The target was the YtzH-like protein from Scopulibacillus.

Target sequence: MAFLVLSHQHQMNLIRDIINSHQSDGTARLAEFEQLYRSANSLITQQQANHQLNQTLQSISSYSEQAMNLNTYDGHLQNNKNNFQGWLDTLQ

Starting nanobody, numbered sequentially along the chain: QVQLVESGGGLVRTGGSLRLSCAASGSISNLVGMKWYRQAPGLQREWIATIGRFSGTYYASSVEGRFTGSRENEETVYLYLNNLEPEDTAVYYCEVRVVDEGKNYWGQGTQVTVSS

Co-folded model of the target and the binder:
């Protein structure tokens, strides 16, 4: 149980790694969206993020939620390609 | 284990309105948006709305403009059915996905009957 609740920094790192992968590879898997969704929501509920970070985390949650309704992801990544760098800049 | 309960169905005249609700209970973690379906007698179940947690609300073309979804909280959503017509007669179901379980859950449904 305890090891499933990752520290703030580890969750930030997981999100950053997945978004970097989507940006560089242009491909994604369902499990990556599920991890983004879990990690972003966990950080939002920890109430340690500032307003800008919270807005980015909500955007990542929405990006992930939309993907869970899709069968393929290439179009979704393309539609969001201009968002990735801004998200990554905030997640530093 | 998650349970979904729909409510708010009933008998209404053409042109009338109803509010349906869908409430989830149990071990509720990381629910992905709640969806509404309906099934008329002899027909296949039809998706009619998705009420996202973060991503907004979407409707099937058959109900857009007449039905409105809203979210009270993470566990409870509503579907407002306006300008009802006899063809809207159906059992209305909600569905939710629980990400940590990888499972979808369905309610038992609530009957909506629209009379002339």
């Amino acid at each position: 149980m305890a090891f499933l609740v990752l520290s703030h920094q580890h969750q930030m790192n997981l999100i950053r790694d997945i978004i970097n992968s989507h940006q560089s590879d242009g491909t994604a898997r369902l499990a990556e969206f599920e991890q983004l969704y879990r990690s972003a929501n966990s950080l939002i509920t920890q109430q340690q993020a500032n307003h800008q970070l919270n807005q980015t985390l909500q955007s990542i949650s929405s990006y992930s939620e939309q993907a869970m309704n899709l069968n393929t992801y290439d179009g979704h990544l393309q539609n969001n390609k201009n968002n990735f760098q801004g998200w990554l800049d905030t997640l530093q | 284990q998650v349970q979904l309960v729909e409510s708010g169905g009933g008998l209404v005249r053409t042109g009338g309105s109803l509010r349906l609700s869908c409430a989830a209970s149990g071990s509720i973690s990381n629910l992905v948006g709640m969806k509404w379906y309906r099934q008329a007698p002899g027909l296949q179940r039809e998706w009619i709305a998705t009420i996202g947690r973060f991503s907004g609300t979407y409707y099937a073309s058959s109900v857009e403009g007449r039905f409105t979804g809203s979210r009270e909280n993470e566990e409870t959503v509503y579907l407002y059915l306006n300008n009802l017509e006899p063809e809207d007669t159906a059992v209305y179901y909600c569905e939710v996905r629980v990400v940590d379980e990888g499972k979808n859950y369905w309610g038992q449904g609530t009957q909506v009957t629209v009379s002339s």

All structures and binding outcomes here were computed rather than measured.

The first design carried Lys35→Asn in the binder's CDR1, where lysine hydrogen-bonded to target Asn69. Given this change, the binder was predicted to bind far worse. The complex had no reliable placement. The shorter, uncharged asparagine may have been a poorer partner for Asn69 in this setting.

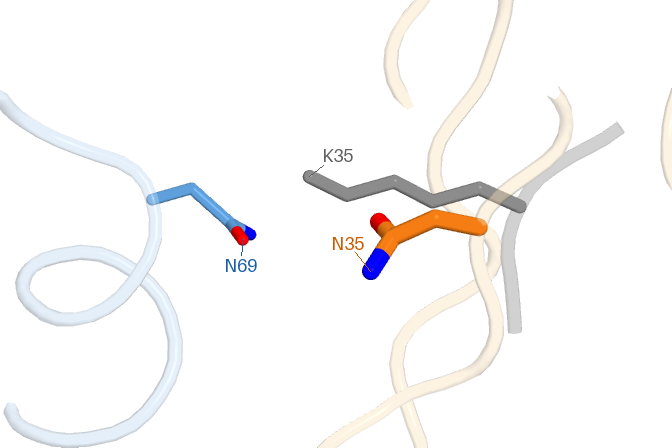
Binder Lys35→Asn beside target Asn69, with the old side chain gray, the new one orange and target residues blue. These views use one predicted model apiece and draw its polar contacts as dashes; the discussion ignores those that don't recur across predictions.

The starting sequence remained the parent for Ser55→Gly in CDR2. The serine made backbone and side-chain hydrogen bonds to target Glu65 and rested against Gln66. Grafting glycine onto the parent greatly loosened its predicted grip, leaving the binding mode uncertain. Losing the hydroxyl and making the loop more flexible could both have weakened the hold on Glu65.

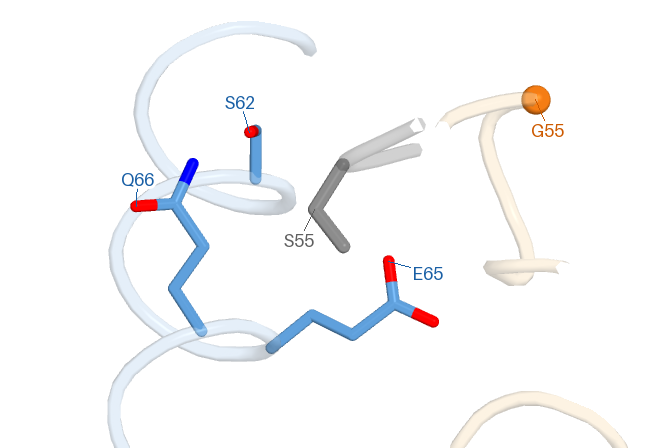
Binder Ser55→Gly, laid onto the parent's pose, with target Ser62, Glu65 and Gln66.

Leu31→Glu and Arg97→Glu came together. Binder Leu31 made a backbone hydrogen bond to target Tyr37, and Arg97, in CDR3, formed a salt bridge with target Glu34. The modelled hold became far looser, with no dependable pose. Placing an acid opposite Glu34 was a plausible cause, though the changes were not separated.

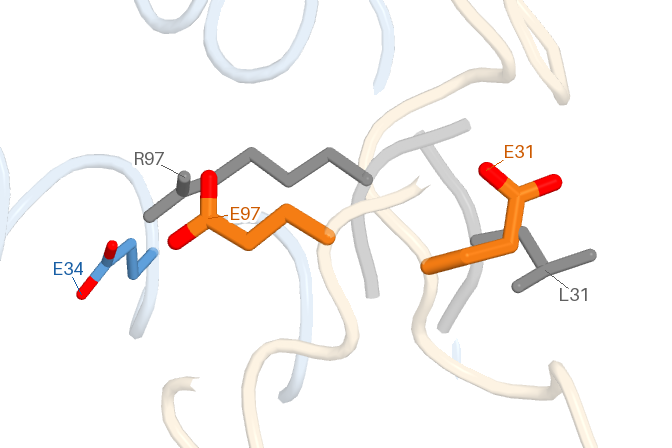
Binder Arg97→Glu and Leu31→Glu with target Glu34.

Ser55→Tyr and Arg97→Trp replaced the binder's serine at target Glu65 and Gln66 and its arginine at Glu34. The pair weakened predicted affinity, and the placement was unresolved. Tyrosine may have crowded the serine's site, while tryptophan could not supply a salt bridge.

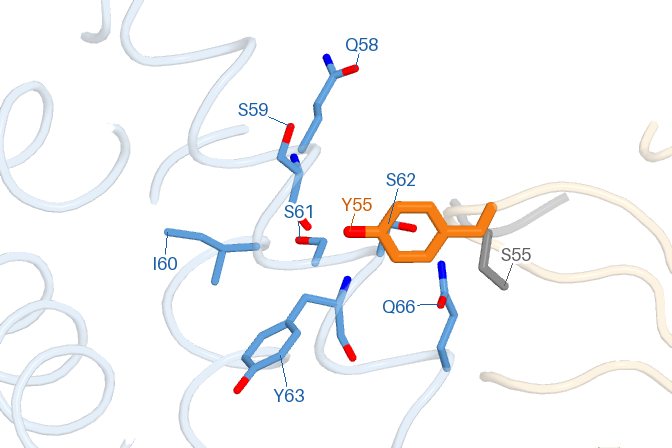
Binder Ser55→Tyr, laid onto the parent's pose, with target Gln58 through Tyr63 and Gln66.

Val32→Gly removed a CDR1 side chain that lay against target Tyr37 and Met68. Here the change raised computed binding, and the design became the parent. Glycine only grazed target Tyr37 and Glu65, but binder Ser55 gained contact with target Ser62. Less bulk or a freer backbone may have let the neighbouring loops settle more closely.

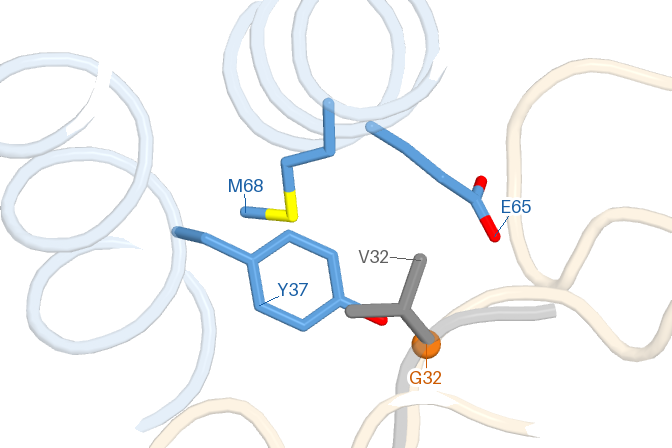
Binder Val32→Gly with target Tyr37, Glu65 and Met68.

Lys35→Asn was tried on the Gly32 parent, again replacing the binder's hydrogen-bond partner for target Asn69. With this change, the binder was expected to bind far worse. No reliable pose emerged, so glycine at 32 had evidently not made this substitution tolerable.

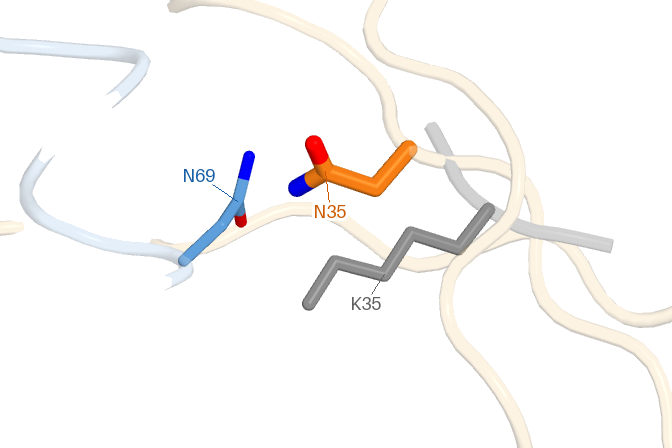
Binder Lys35→Asn with target Asn69.

Gly33→Phe was combined with Lys35→Asn. Binder Gly33 made a backbone hydrogen bond to target Glu65, and Lys35 bonded to Asn69. Adding both to the parent sharply loosened its modelled grip and left the placement in doubt. A ring may have been too large beside Glu65, but Asn35 alone had already produced such a loss.

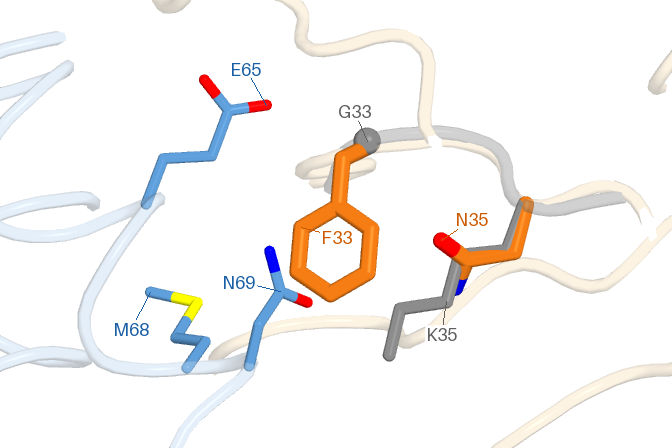
Binder Gly33→Phe and Lys35→Asn, laid onto the parent's pose, with target Glu65, Met68 and Asn69.

The next changes were Asn30→Gln and Asp100→Gln. Binder Asn30 leaned on target Tyr37 and hydrogen-bonded to Asn41, while Asp100 just brushed target Arg38. The predicted hold was much looser, without a settled pose. An extra methylene at 30 could have misplaced the amide, and neutralizing 100 could have removed an attraction to Arg38.

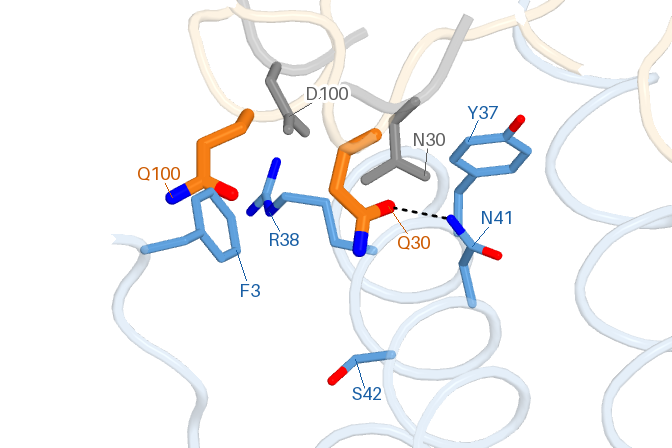
Binder Asn30→Gln and Asp100→Gln with target Phe3, Tyr37, Arg38, Asn41 and Ser42.

Ser55→Glu came with Asp100→Ser. Binder Ser55 sat against target Ser62, Glu65 and Gln66, hydrogen-bonding to Glu65, and Asp100 lay at the edge of Arg38. These changes greatly weakened computed affinity, and no trustworthy complex resulted. A carboxylate in place of the hydroxyl would probably have repelled Glu65, though the share due to Ser100 was unknown.

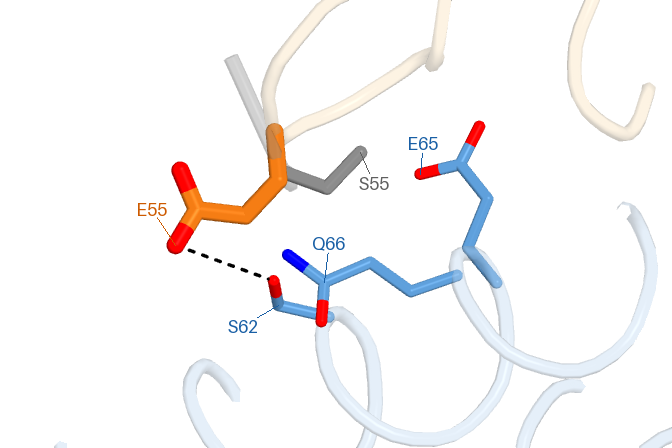
Binder Ser55→Glu with target Ser62, Glu65 and Gln66.

Phe54→His was paired with Asp100→Val. Binder Phe54, in CDR2, nestled among target Tyr37, Asn41, Ile44, Ser61 and Ser62 and made a backbone hydrogen bond to Glu65; Asp100 skimmed Arg38. Here the pair lowered predicted binding steeply, leaving the pose undetermined. The smaller, more polar histidine may have filled that site poorly, and valine also removed the charge near Arg38.

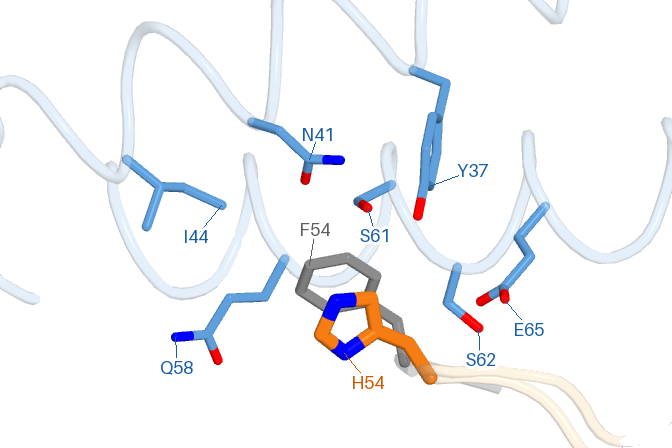
Binder Phe54→His with target Tyr37, Asn41, Ile44, Gln58, Ser61, Ser62 and Glu65.

Asn30→Gly and Arg97→Lys altered the binder's contacts with target Tyr37 and Asn41 and its salt bridge to Glu34. So changed, the binder was predicted to bind far worse, with no credible placement. Glycine lacked the amide that reached Asn41. Lysine kept the charge but might not have matched arginine's geometry; either change could have been responsible.

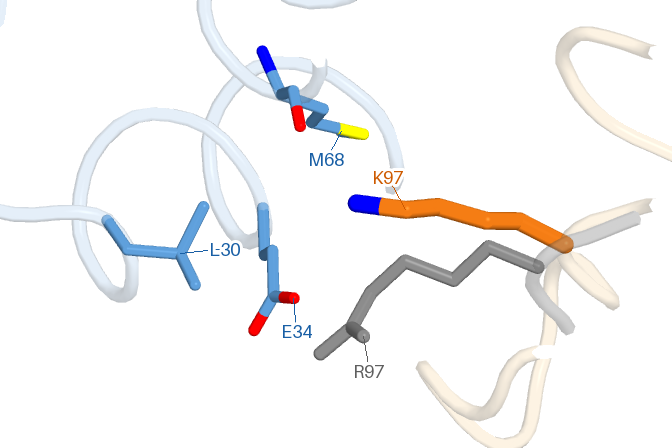
Binder Arg97→Lys, laid onto the parent's pose, with target Leu30, Glu34 and Met68.

Asn30→Ile and Phe54→Gln replaced two binder residues that both contacted target Tyr37 and Asn41. Grafting them onto the parent loosened its computed grip severely, and the pose was unreliable. Isoleucine's side chain could not hydrogen-bond, and glutamine offered no aromatic face, so this patch probably lost both polar and nonpolar support.

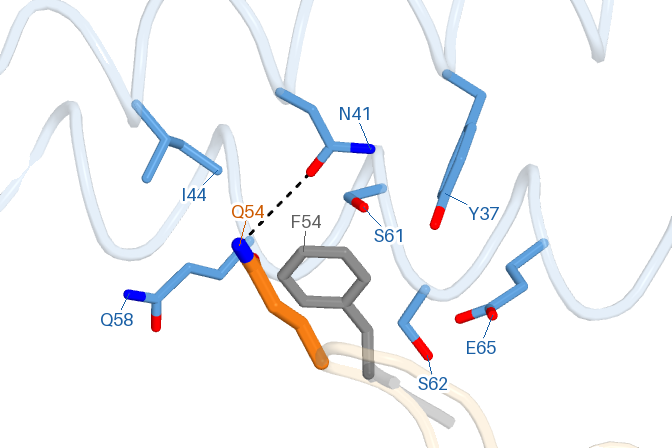
Binder Phe54→Gln with target Tyr37, Asn41, Ile44, Gln58, Ser61, Ser62 and Glu65.

Asn30→Gly was next combined with Gly32→Val. Binder Asn30 engaged target Tyr37 and Asn41, while Gly32 lightly touched Tyr37 and Glu65. The expected hold was far looser, with no clear binding mode. Since the starting binder had a defined interface with Val32, the loss of the pose pointed to a need for Asn30.

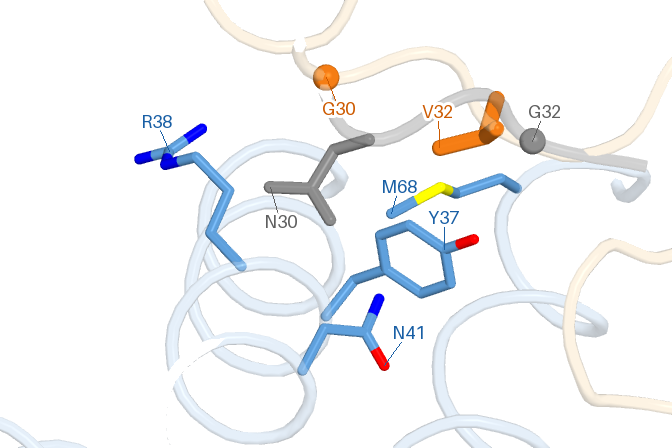
Binder Gly32→Val and Asn30→Gly with target Tyr37, Arg38, Asn41 and Met68.

Lys35→Asn was then joined by Tyr58→Lys. Binder Lys35 bonded to target Asn69, and Tyr58, in CDR2, had only marginal contact with target Gln66. The pair improved predicted affinity and was carried into the new parent. Asn35 kept the bond to Asn69, so it could reach after all, and Lys58 still only brushed Gln66. Because Asn35 alone had done poorly on the same parent, Lys58 made the difference in this combination. The contacts did not explain why, although moving a positive charge rather than removing it may have helped.

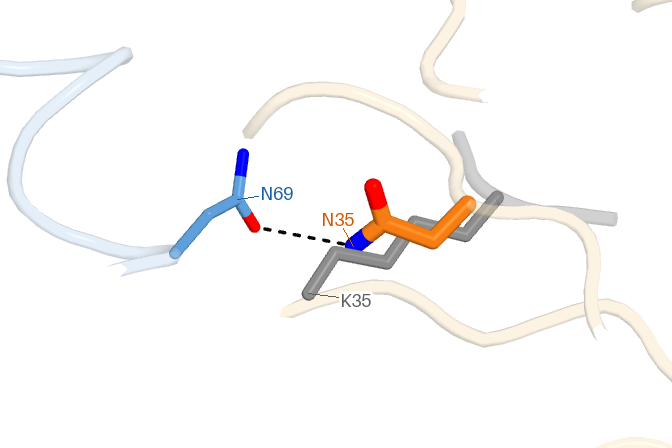
Binder Lys35→Asn with target Asn69.

Gly32→Tyr and Val99→Leu enlarged two binder positions. Gly32 grazed target Tyr37 and Glu65, and Val99, in CDR3, fitted against Glu34, Tyr37 and Met68. Here the changes lowered modelled binding heavily and left no dependable pose. Extra bulk around Tyr37 was a likely cause, consistent with the earlier benefit of shrinking position 32.

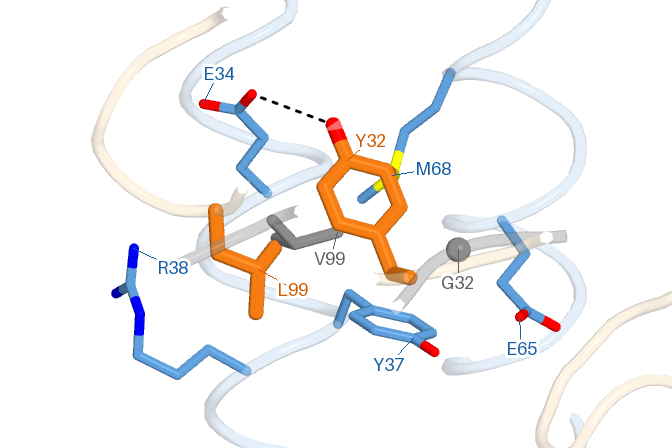
Binder Val99→Leu and Gly32→Tyr with target Glu34, Tyr37, Arg38, Glu65 and Met68.

Leu31→Phe came with Asp100→Asn. Binder Leu31 met target Tyr37 through a backbone hydrogen bond, and Asp100 was at the fringe of Arg38. Given both, the binder was expected to bind far worse, and its placement was uncertain. The old contacts explained little, though a reshaped CDR1 or the lost charge was possible.

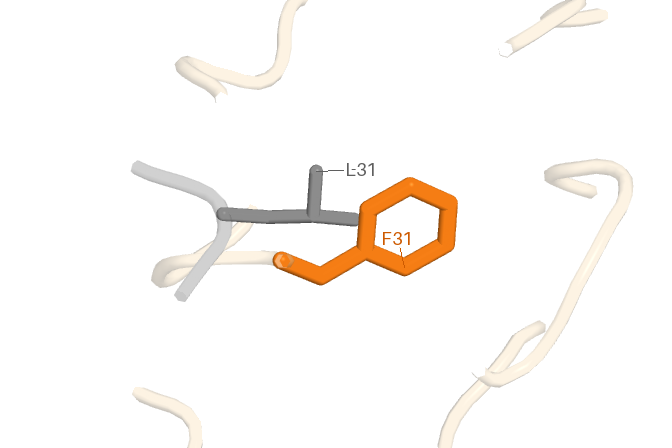
Binder Leu31→Phe, with no target residue close enough to be drawn.

Gly33→Asn and Arg97→Ile replaced the binder's glycine bonded to target Glu65 and its arginine, which paired with Glu34 and lay against Met68. Putting both on the parent greatly loosened its predicted grip. The binder adopted a different pose, with Asn33 hydrogen-bonding to target Gln58, Ser61 and Ser62, and Ile97 resting on Gln58 and Ser59. These contacts apparently did not compensate for leaving the original arrangement and its salt bridge.

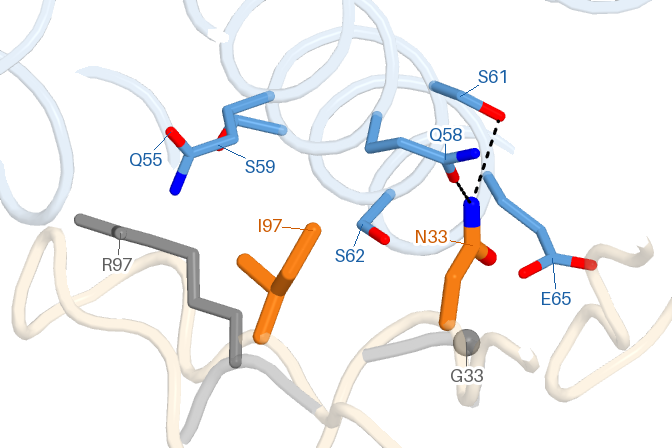
Binder Gly33→Asn and Arg97→Ile, with the old binder laid onto the new pose, near target Gln55, Gln58, Ser59, Ser61, Ser62 and Glu65.

Gly33→Ala was paired with Arg53→Gln in CDR2. Both binder residues made backbone hydrogen bonds to target Glu65, and Arg53 also bonded to Tyr37. The computed hold became far tighter, and both changes were kept. Ala33 pressed against Glu65 in place of glycine's hydrogen bond, while Gln53 kept its backbone bond and lost the one to Tyr37. A methyl may have filled a small gap and steadied CDR1, or glutamine may have fitted more easily than arginine; neither was tested alone.

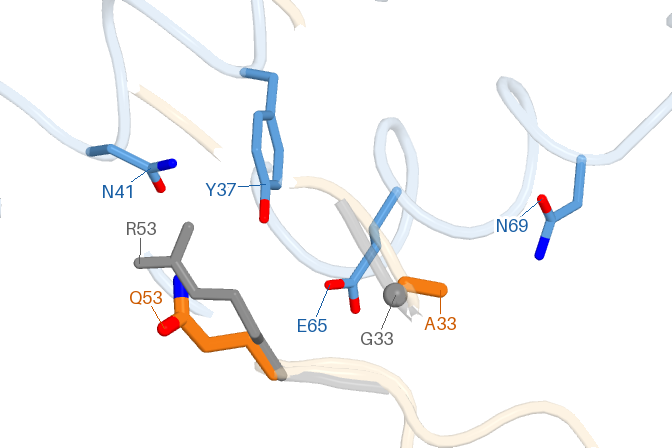
Binder Arg53→Gln and Gly33→Ala with target Tyr37, Asn41, Glu65 and Asn69.

This design was the best overall, carrying Val32→Gly, Gly33→Ala, Lys35→Asn, Arg53→Gln and Tyr58→Lys. It was predicted to bind far better than the start, with a confidently modelled interface.

Final sequence: QVQLVESGGGLVRTGGSLRLSCAASGSISNLGAMNWYRQAPGLQREWIATIGQFSGTKYASSVEGRFTGSRENEETVYLYLNNLEPEDTAVYYCEVRVVDEGKNYWGQGTQVTVSS

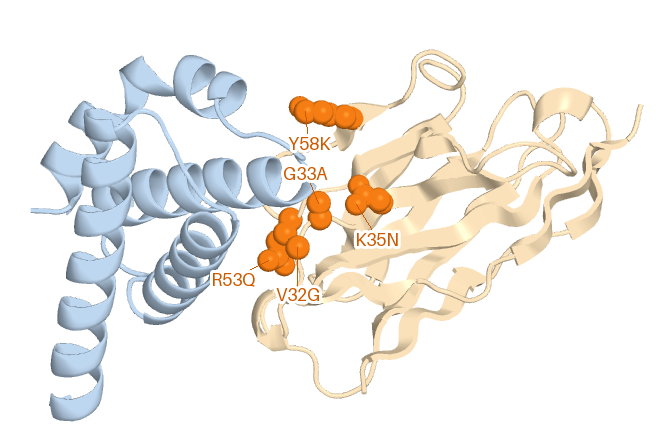
The final complex, with the target pale blue, the binder pale orange and side chains differing from the start as orange spheres.

The predictions favored a binder that fitted closely around Tyr37 and Glu65 on the target's helices. Target Glu65 took backbone hydrogen bonds from binder positions 53 to 55 and a side-chain bond from the small hydroxyl of Ser55. Aromatic binder Phe54 covered the patch of target Tyr37, Asn41, Ile44, Ser61 and Ser62, while the short amide of binder Asn30 bonded to Asn41 and Leu31 made a backbone bond to Tyr37. In CDR3, Arg97 supplied the positive charge for target Glu34, and compact Val99 lay against Tyr37 and Met68. Small residues were favored at binder 32 and 33, the alanine at 33 together with Gln53. Target Asn69 accepted lysine at binder 35, or asparagine when Lys58 accompanied it.

The predictions disfavored removing the Ser55 side chain, placing acids opposite target Glu34 or Glu65, and adding large rings at binder 32, 33 or 55. Every design that replaced binder Asn30, Leu31, Phe54, Arg97, Val99 or Asp100 also fared worse, but those changes came in pairs, so the case for keeping each one was less certain.